Researcher: The target is a DUF86 domain-containing protein from Oligella, possibly just one domain of it.

Target sequence: MSKFDLYEQIEHIKEYAEAILKDTDDIQEEEFRSNRLLQRSLTLDIITLGEIAAVISLKFPDFVKNNKTLPWKDMAAMRHKMVHGYYTIDLAIVWDTVKQDIPRVLESIPQLRKDVIYFNERNLDENLER

Starting minibinder, 94 residues: SRSFKEIRRELFERMAEILEEAMEKAAEAEDPEEADEVFVEVVAELFEIIEEALAEAESEGFSDDELDELYEIYLEVLRRLKELVREILRAFRQ

Folding the sequences together gives this model.
Amino acid sequence: MSKFDLYEQIEHIKEYAEAILKDTDDIQEEEFRSNRLLQRSLTLDIITLGEIAAVISLKFPDFVKNNKTLPWKDMAAMRHKMVHGYYTIDLAIVWDTVKQDIPRVLESIPQLRKDVIYFNERNLDENLER
Amino acid sequence: SRSFKEIRRELFERMAEILEEAMEKAAEAEDPEEADEVFVEVVAELFEIIEEALAEAESEGFSDDELDELYEIYLEVLRRLKELVREILRAFRQ
Repeated sequence: MSKFDLYEQIEHIKEYAEAILKDTDDIQEEEFRSNRLLQRSLTLDIITLGEIAAVISLKFPDFVKNNKTLPWKDMAAMRHKMVHGYYTIDLAIVWDTVKQDIPRVLESIPQLRKDVIYFNERNLDENLER
Repeated sequence: SRSFKEIRRELFERMAEILEEAMEKAAEAEDPEEADEVFVEVVAELFEIIEEALAEAESEGFSDDELDELYEIYLEVLRRLKELVREILRAFRQ
């Protein structure tokens, strides 16, 4: 399956969000600020989540336009900001994203799966009626 | 005028060269800050190359399957960058 599949991309979002939480389990902010490896690894994971969101927005604009389960535009914008400002990344923003936003992304996955199923079924029904 | 196969091959070749050079430079780094600078340069260069290839593919009207293949390459590059970070900075953890 070489085709870009919306459901598979939702699972990729889950995998990266889980990796972020695993890598920061029992980590305090002071330890994060002194750990260059962790800083870069988490920044890359956040960029990857934003890139997946950007690609979904490009390939499935109708899905994204009416979906409020994830902040698609904000996620894509964060990727753009972090890629272009990679030399001067604000560690407070990275840490806040990890502690505040990533848990919410994970909590949204069950609803997002339902949203994708509903979207696919609605598109199938509309094609059959035509 | 360039085919999808030519764009894909150049993308793979450019990425492989950049990653290999980055690994060599990082192995010669004397401290974590020097290794981090190599990593930052690699990230910036790879993202630029990939975004240019995606923009060209869309403007040339490549099929959905061809665009999907480039997106999968993009995600694979991100995975390899994460592995590179782990390898480089693991060497300095001691």

Where is the site?

Modeller: It is a mostly helical surface, running from target Leu37 and Arg40 past Leu44 to Val55 and Lys59, with loops contributing Phe4, Tyr86 and Tyr87. The structures and the effect of every substitution are computed predictions, not measurements.

Researcher: Each step alters the parent sequence, the best binder so far. What do p.Val40Met, p.Asp65Tyr and p.Lys82Glu do?

Modeller: Predicted binding is about unchanged, so none is kept. Binder Met40 still rests against target Arg40 and Tyr87, and position 65 makes no lasting contact. Binder Glu82 swaps a salt bridge to target Asp45 for a close approach of like charges.

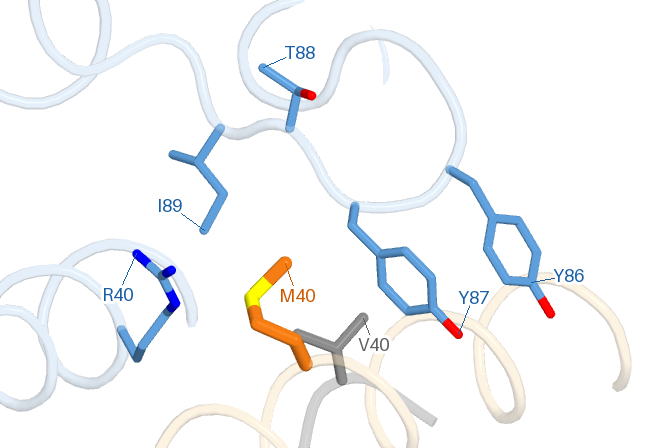
Binder p.Val40Met beside target Arg40, Tyr87 and Ile89, with the old side chain gray, the new one orange and target residues blue. Only one of the repeated predictions is pictured each time, with dashes for its possible hydrogen bonds; a bond that most other predictions lack is treated as absent in the text.

Researcher: And p.Val43Lys?

Modeller: It is predicted to bind far worse. Binder Val43 lies against target Tyr86, whereas the lysine variant cannot be placed reliably. Burying a charge there may be costly.

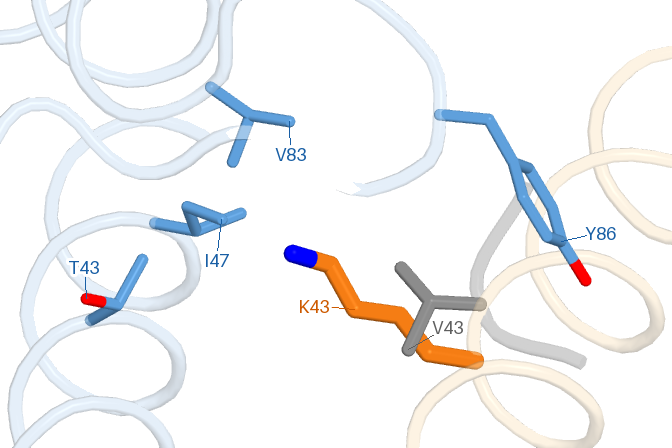
Binder p.Val43Lys with target Ile47, Val83 and Tyr86.

Researcher: What about p.Phe39Lys, p.Val40Gln, p.Val43Ile and p.Leu89Phe?

Modeller: They score far below the parent sequence, with no dependable binding arrangement. The original residues cover target Leu37, Arg40, Leu44, Tyr86 and Tyr87. Lost hydrophobic packing is plausible, but no single substitution can be blamed.

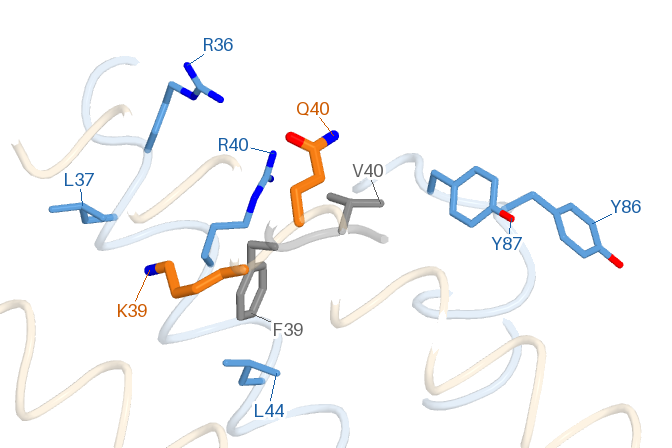
Binder p.Val40Gln and p.Phe39Lys with target Arg40, Leu44, Tyr86 and Tyr87.

Researcher: How does p.Asp68Val fare?

Modeller: It is predicted to boost binding greatly and joins the parent sequence. Binder Asp68 forms a salt bridge with target Lys59 and a hydrogen bond to the Phe4 backbone. Valine instead nestles among target Phe4, Val55, Leu58 and Lys59, suggesting that this largely greasy patch prefers a nonpolar partner.

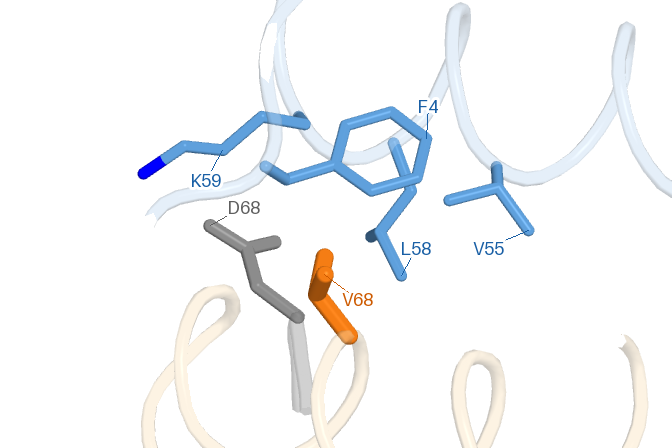
Binder p.Asp68Val with target Phe4, Val55, Leu58 and Lys59, the old binder overlaid on the new pose.

Researcher: And p.Ile50Glu?

Modeller: It is expected to be a much weaker binder. Neither side chain steadily touches the target, though binder Tyr74 loses its hydrogen bond to target Glu51. The charge may disturb the binder's own helix packing.

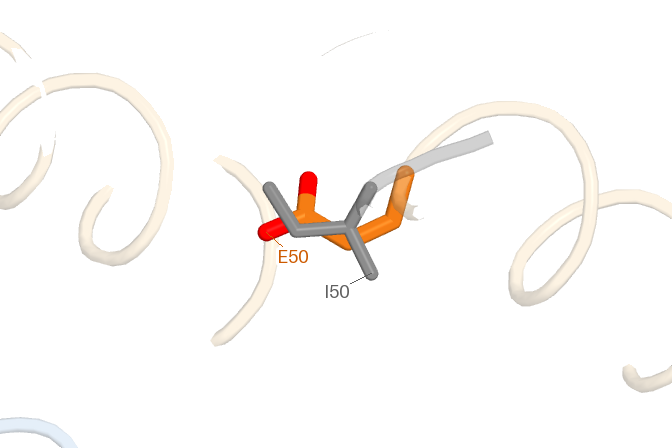
Binder p.Ile50Glu, with no target residue near enough to draw.

Researcher: What comes of p.Asp36Gln, p.Val43Ala and p.Val68Ile?

Modeller: They are predicted to diminish binding sharply. Binder position 36 loses salt bridges to target Arg36 and Arg40, and the alanine falls short of target Tyr86. The isoleucine keeps target Leu58 and Lys59 but not Phe4 or Val55. Any of these losses could matter.

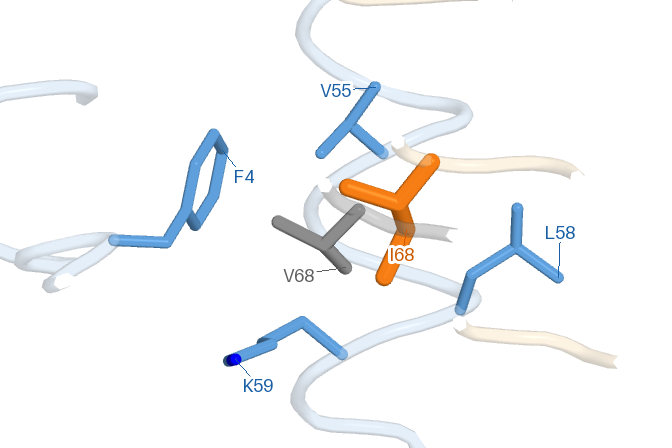
Binder p.Val68Ile with target Phe4, Val55, Leu58 and Lys59.

Researcher: And the step combining p.Val40Gly, p.Tyr74Thr and p.Val85Leu?

Modeller: It scores below the parent sequence. The glycine only grazes target Arg40 and Tyr87, and the threonine gives up tyrosine's hydrogen bond and most of its packing with target Glu51. The leucine adds contact with target Arg40, apparently without compensating.

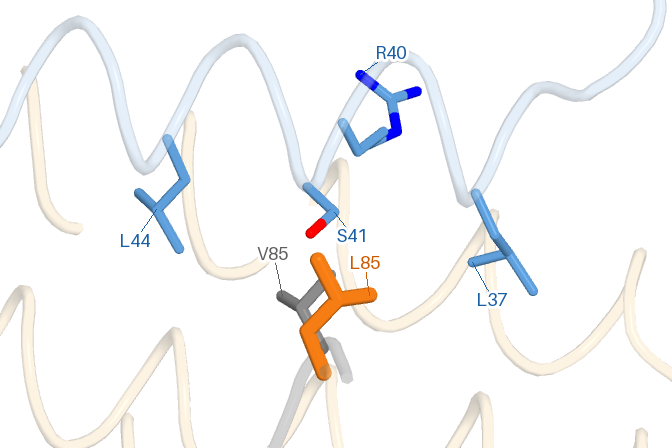
Binder p.Val85Leu with target Leu37, Arg40, Ser41 and Leu44.

Researcher: What about p.Val40Gly alone?

Modeller: It scores about level and is not kept. Valine's packing against target Arg40, Tyr86 and Tyr87 seems dispensable, so the previous loss probably involves binder position 74 or 85.

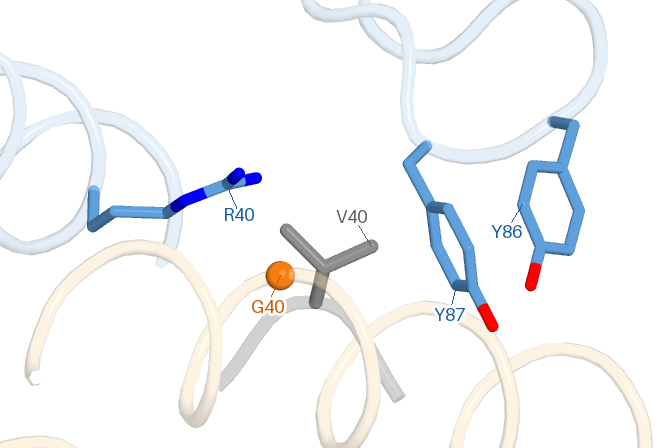
Binder p.Val40Gly with target Arg40, Tyr86 and Tyr87.

Researcher: How about p.Asp36Thr, p.Glu69Pro, p.Glu72Leu and p.Arg86Tyr?

Modeller: That design is predicted to bind far worse. The threonine forfeits salt bridges to target Arg36 and Arg40, and the tyrosine one to target Asp23, while the leucine still meets target Phe4. Binder Pro69 has no steady partner but could strain its helix.

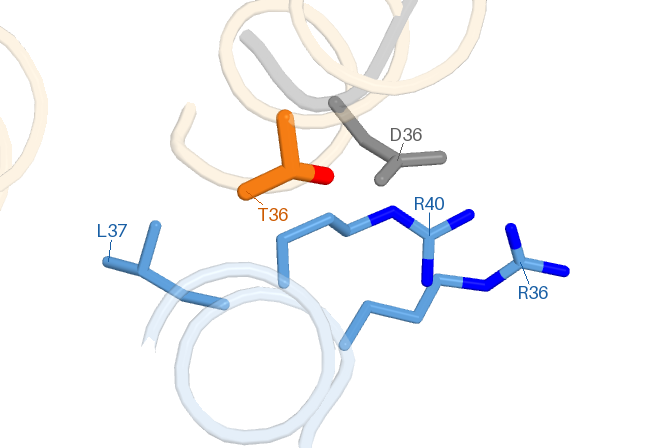
Binder p.Asp36Thr with target Arg36, Leu37 and Arg40.

Researcher: And p.Val40Thr, p.Leu78Met and p.Leu81Ala?

Modeller: They score far below the parent sequence. The threonine hydrogen-bonds to target Arg40, and binder position 78 shifts from target Glu51 to Leu44. Binder Ala81 no longer reaches that leucine, possibly leaving a cavity, though its effect is not isolated.

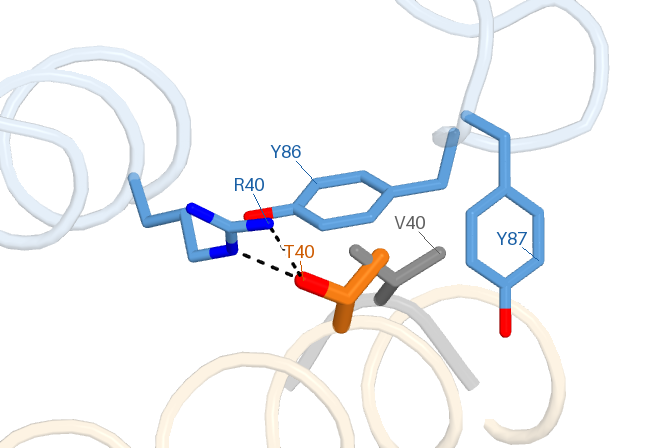
Binder p.Val40Thr with target Arg40, Tyr86 and Tyr87.

Researcher: What do p.Asp36Gln, p.Val40Gly, p.Val43Thr and p.Ala44Tyr do?

Modeller: They are predicted to boost binding, and all four carry forward. Binder Gln36 replaces the salt bridges with hydrogen bonds to target Arg40. Binder Gly40 and Thr43 make only glancing contact, while Tyr44, unlike alanine, reaches target Tyr86. It may take over the valines' packing, but the credit belongs to the set.

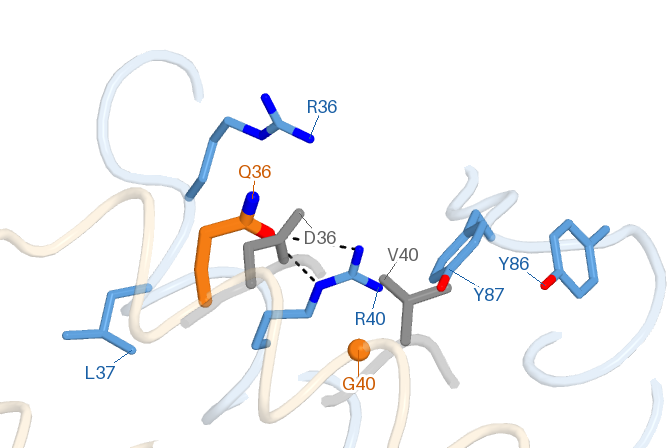
Binder p.Asp36Gln and p.Val40Gly with target Arg36, Arg40, Tyr86 and Tyr87.

Researcher: And p.Ile50Glu on this parent sequence?

Modeller: It is again predicted to bind far worse. The position still lacks steady target contact, and binder Tyr74 again loses its hydrogen bond to target Glu51, consistent with an indirect effect through the fold.

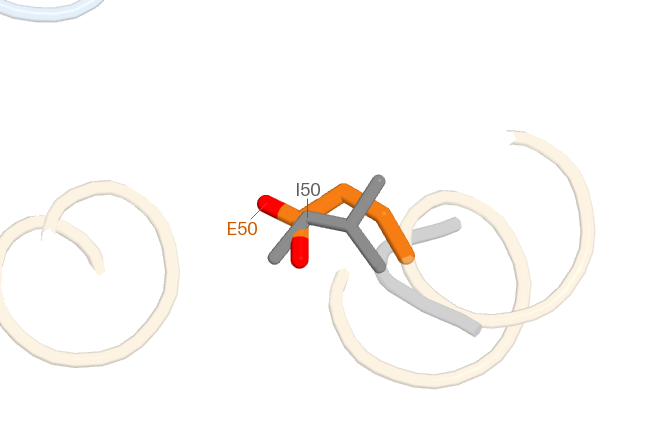
Binder p.Ile50Glu, with no target residue within drawing range.

Researcher: What about p.Tyr71Met, p.Glu72Met and p.Leu89Met?

Modeller: This is expected to be a stronger binder and becomes the parent sequence. Binder Met71 lies on target Ala54 and Val55, dropping a hydrogen bond to target Arg79. Binder Met72 keeps target Phe4 without the backbone hydrogen bond, and binder Met89 adds target Ser41 to Leu37 and Leu38. Together, these flexible nonpolar chains may fit more closely.

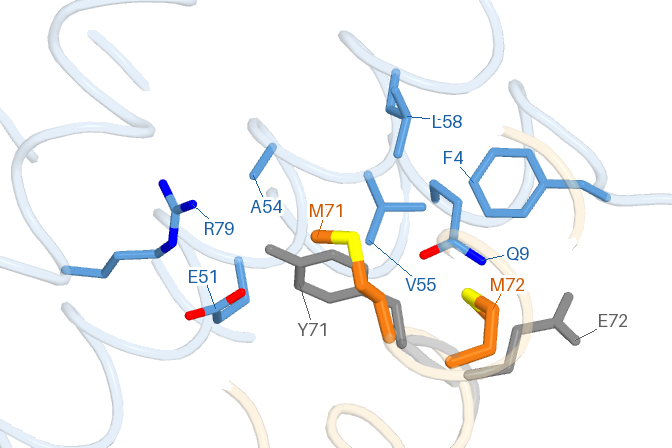
Binder p.Tyr71Met and p.Glu72Met with target Phe4, Ala54, Val55 and Arg79.

Researcher: And p.Gly40Trp, p.Met72Leu, p.Val85Tyr and p.Met89Leu?

Modeller: This step is predicted to diminish binding. The tryptophan reaches target Arg40, Thr43 and Ile89, and binder Leu72 adds target Val55. However, binder positions 85 and 89 both leave target Ser41, and binder Gln36 loses its backbone hydrogen bond to target Arg40. Crowding is one possible cause.

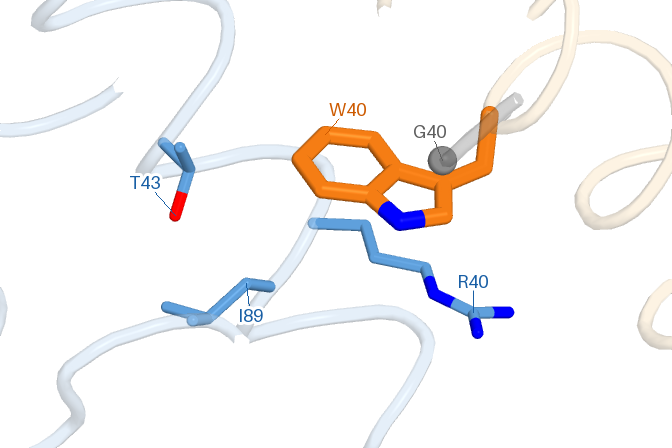
Binder p.Gly40Trp with target Arg40, Thr43 and Ile89.

Researcher: How does p.Gln36Arg fare?

Modeller: It scores below the parent sequence. The arginine hydrogen-bonds to the backbone of target Arg36 but loses glutamine's bonds to target Arg40. Its charge sits near both target arginines, which probably repel it.

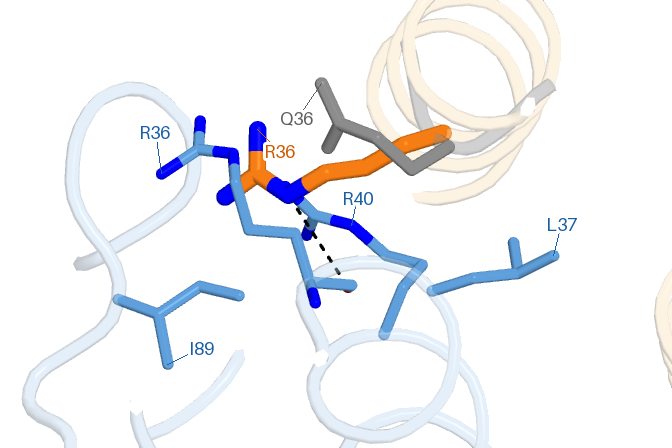
Binder p.Gln36Arg with target Arg36, Leu37 and Arg40.

Researcher: And p.Val85His?

Modeller: Predicted binding is about the same, so valine stays. Valine touches target Ser41, and histidine adds a hydrogen bond to its backbone plus packing against target Leu37 and Arg40. The contacts do not explain why this brings no gain.

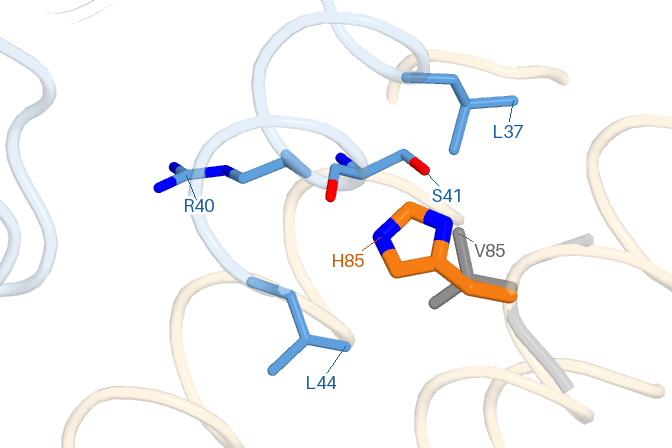
Binder p.Val85His with target Leu37, Arg40, Ser41 and Leu44.

Researcher: Which design comes out best?

Modeller: The one carrying p.Asp36Gln, p.Val40Gly, p.Val43Thr, p.Ala44Tyr, p.Asp68Val, p.Tyr71Met, p.Glu72Met and p.Leu89Met. It is predicted to bind far better than the start, with a confidently modelled interface.

Final sequence: SRSFKEIRRELFERMAEILEEAMEKAAEAEDPEEAQEVFGEVTYELFEIIEEALAEAESEGFSDDELVELMMIYLEVLRRLKELVREIMRAFRQ

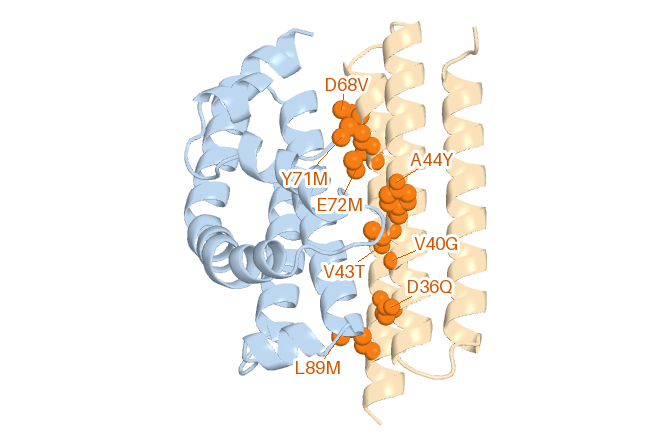
The final complex, with the target pale blue, the binder pale orange and side chains that differ from the start as orange spheres.

Researcher: So what does this target want from a binder?

Modeller: The predictions most clearly favor nonpolar valine over aspartate at binder position 68, beside target Leu58 and Lys59. They also favor two sets: methionines at 71, 72 and 89, and binder Gln36, Gly40, Thr43 and Tyr44, which together offer hydrogen bonds to target Arg40 and a ring against target Tyr86 and Tyr87.

In the modelled interface, binder Phe39, Phe47, Tyr74, Leu75, Leu78 and Leu81 supply further packing, while binder Lys82 and Arg86 pair with target Asp45 and Asp23. The predictions favor keeping binder Ile50, despite its lack of target contact, and avoiding glutamate there, lysine at 43 and arginine at 36.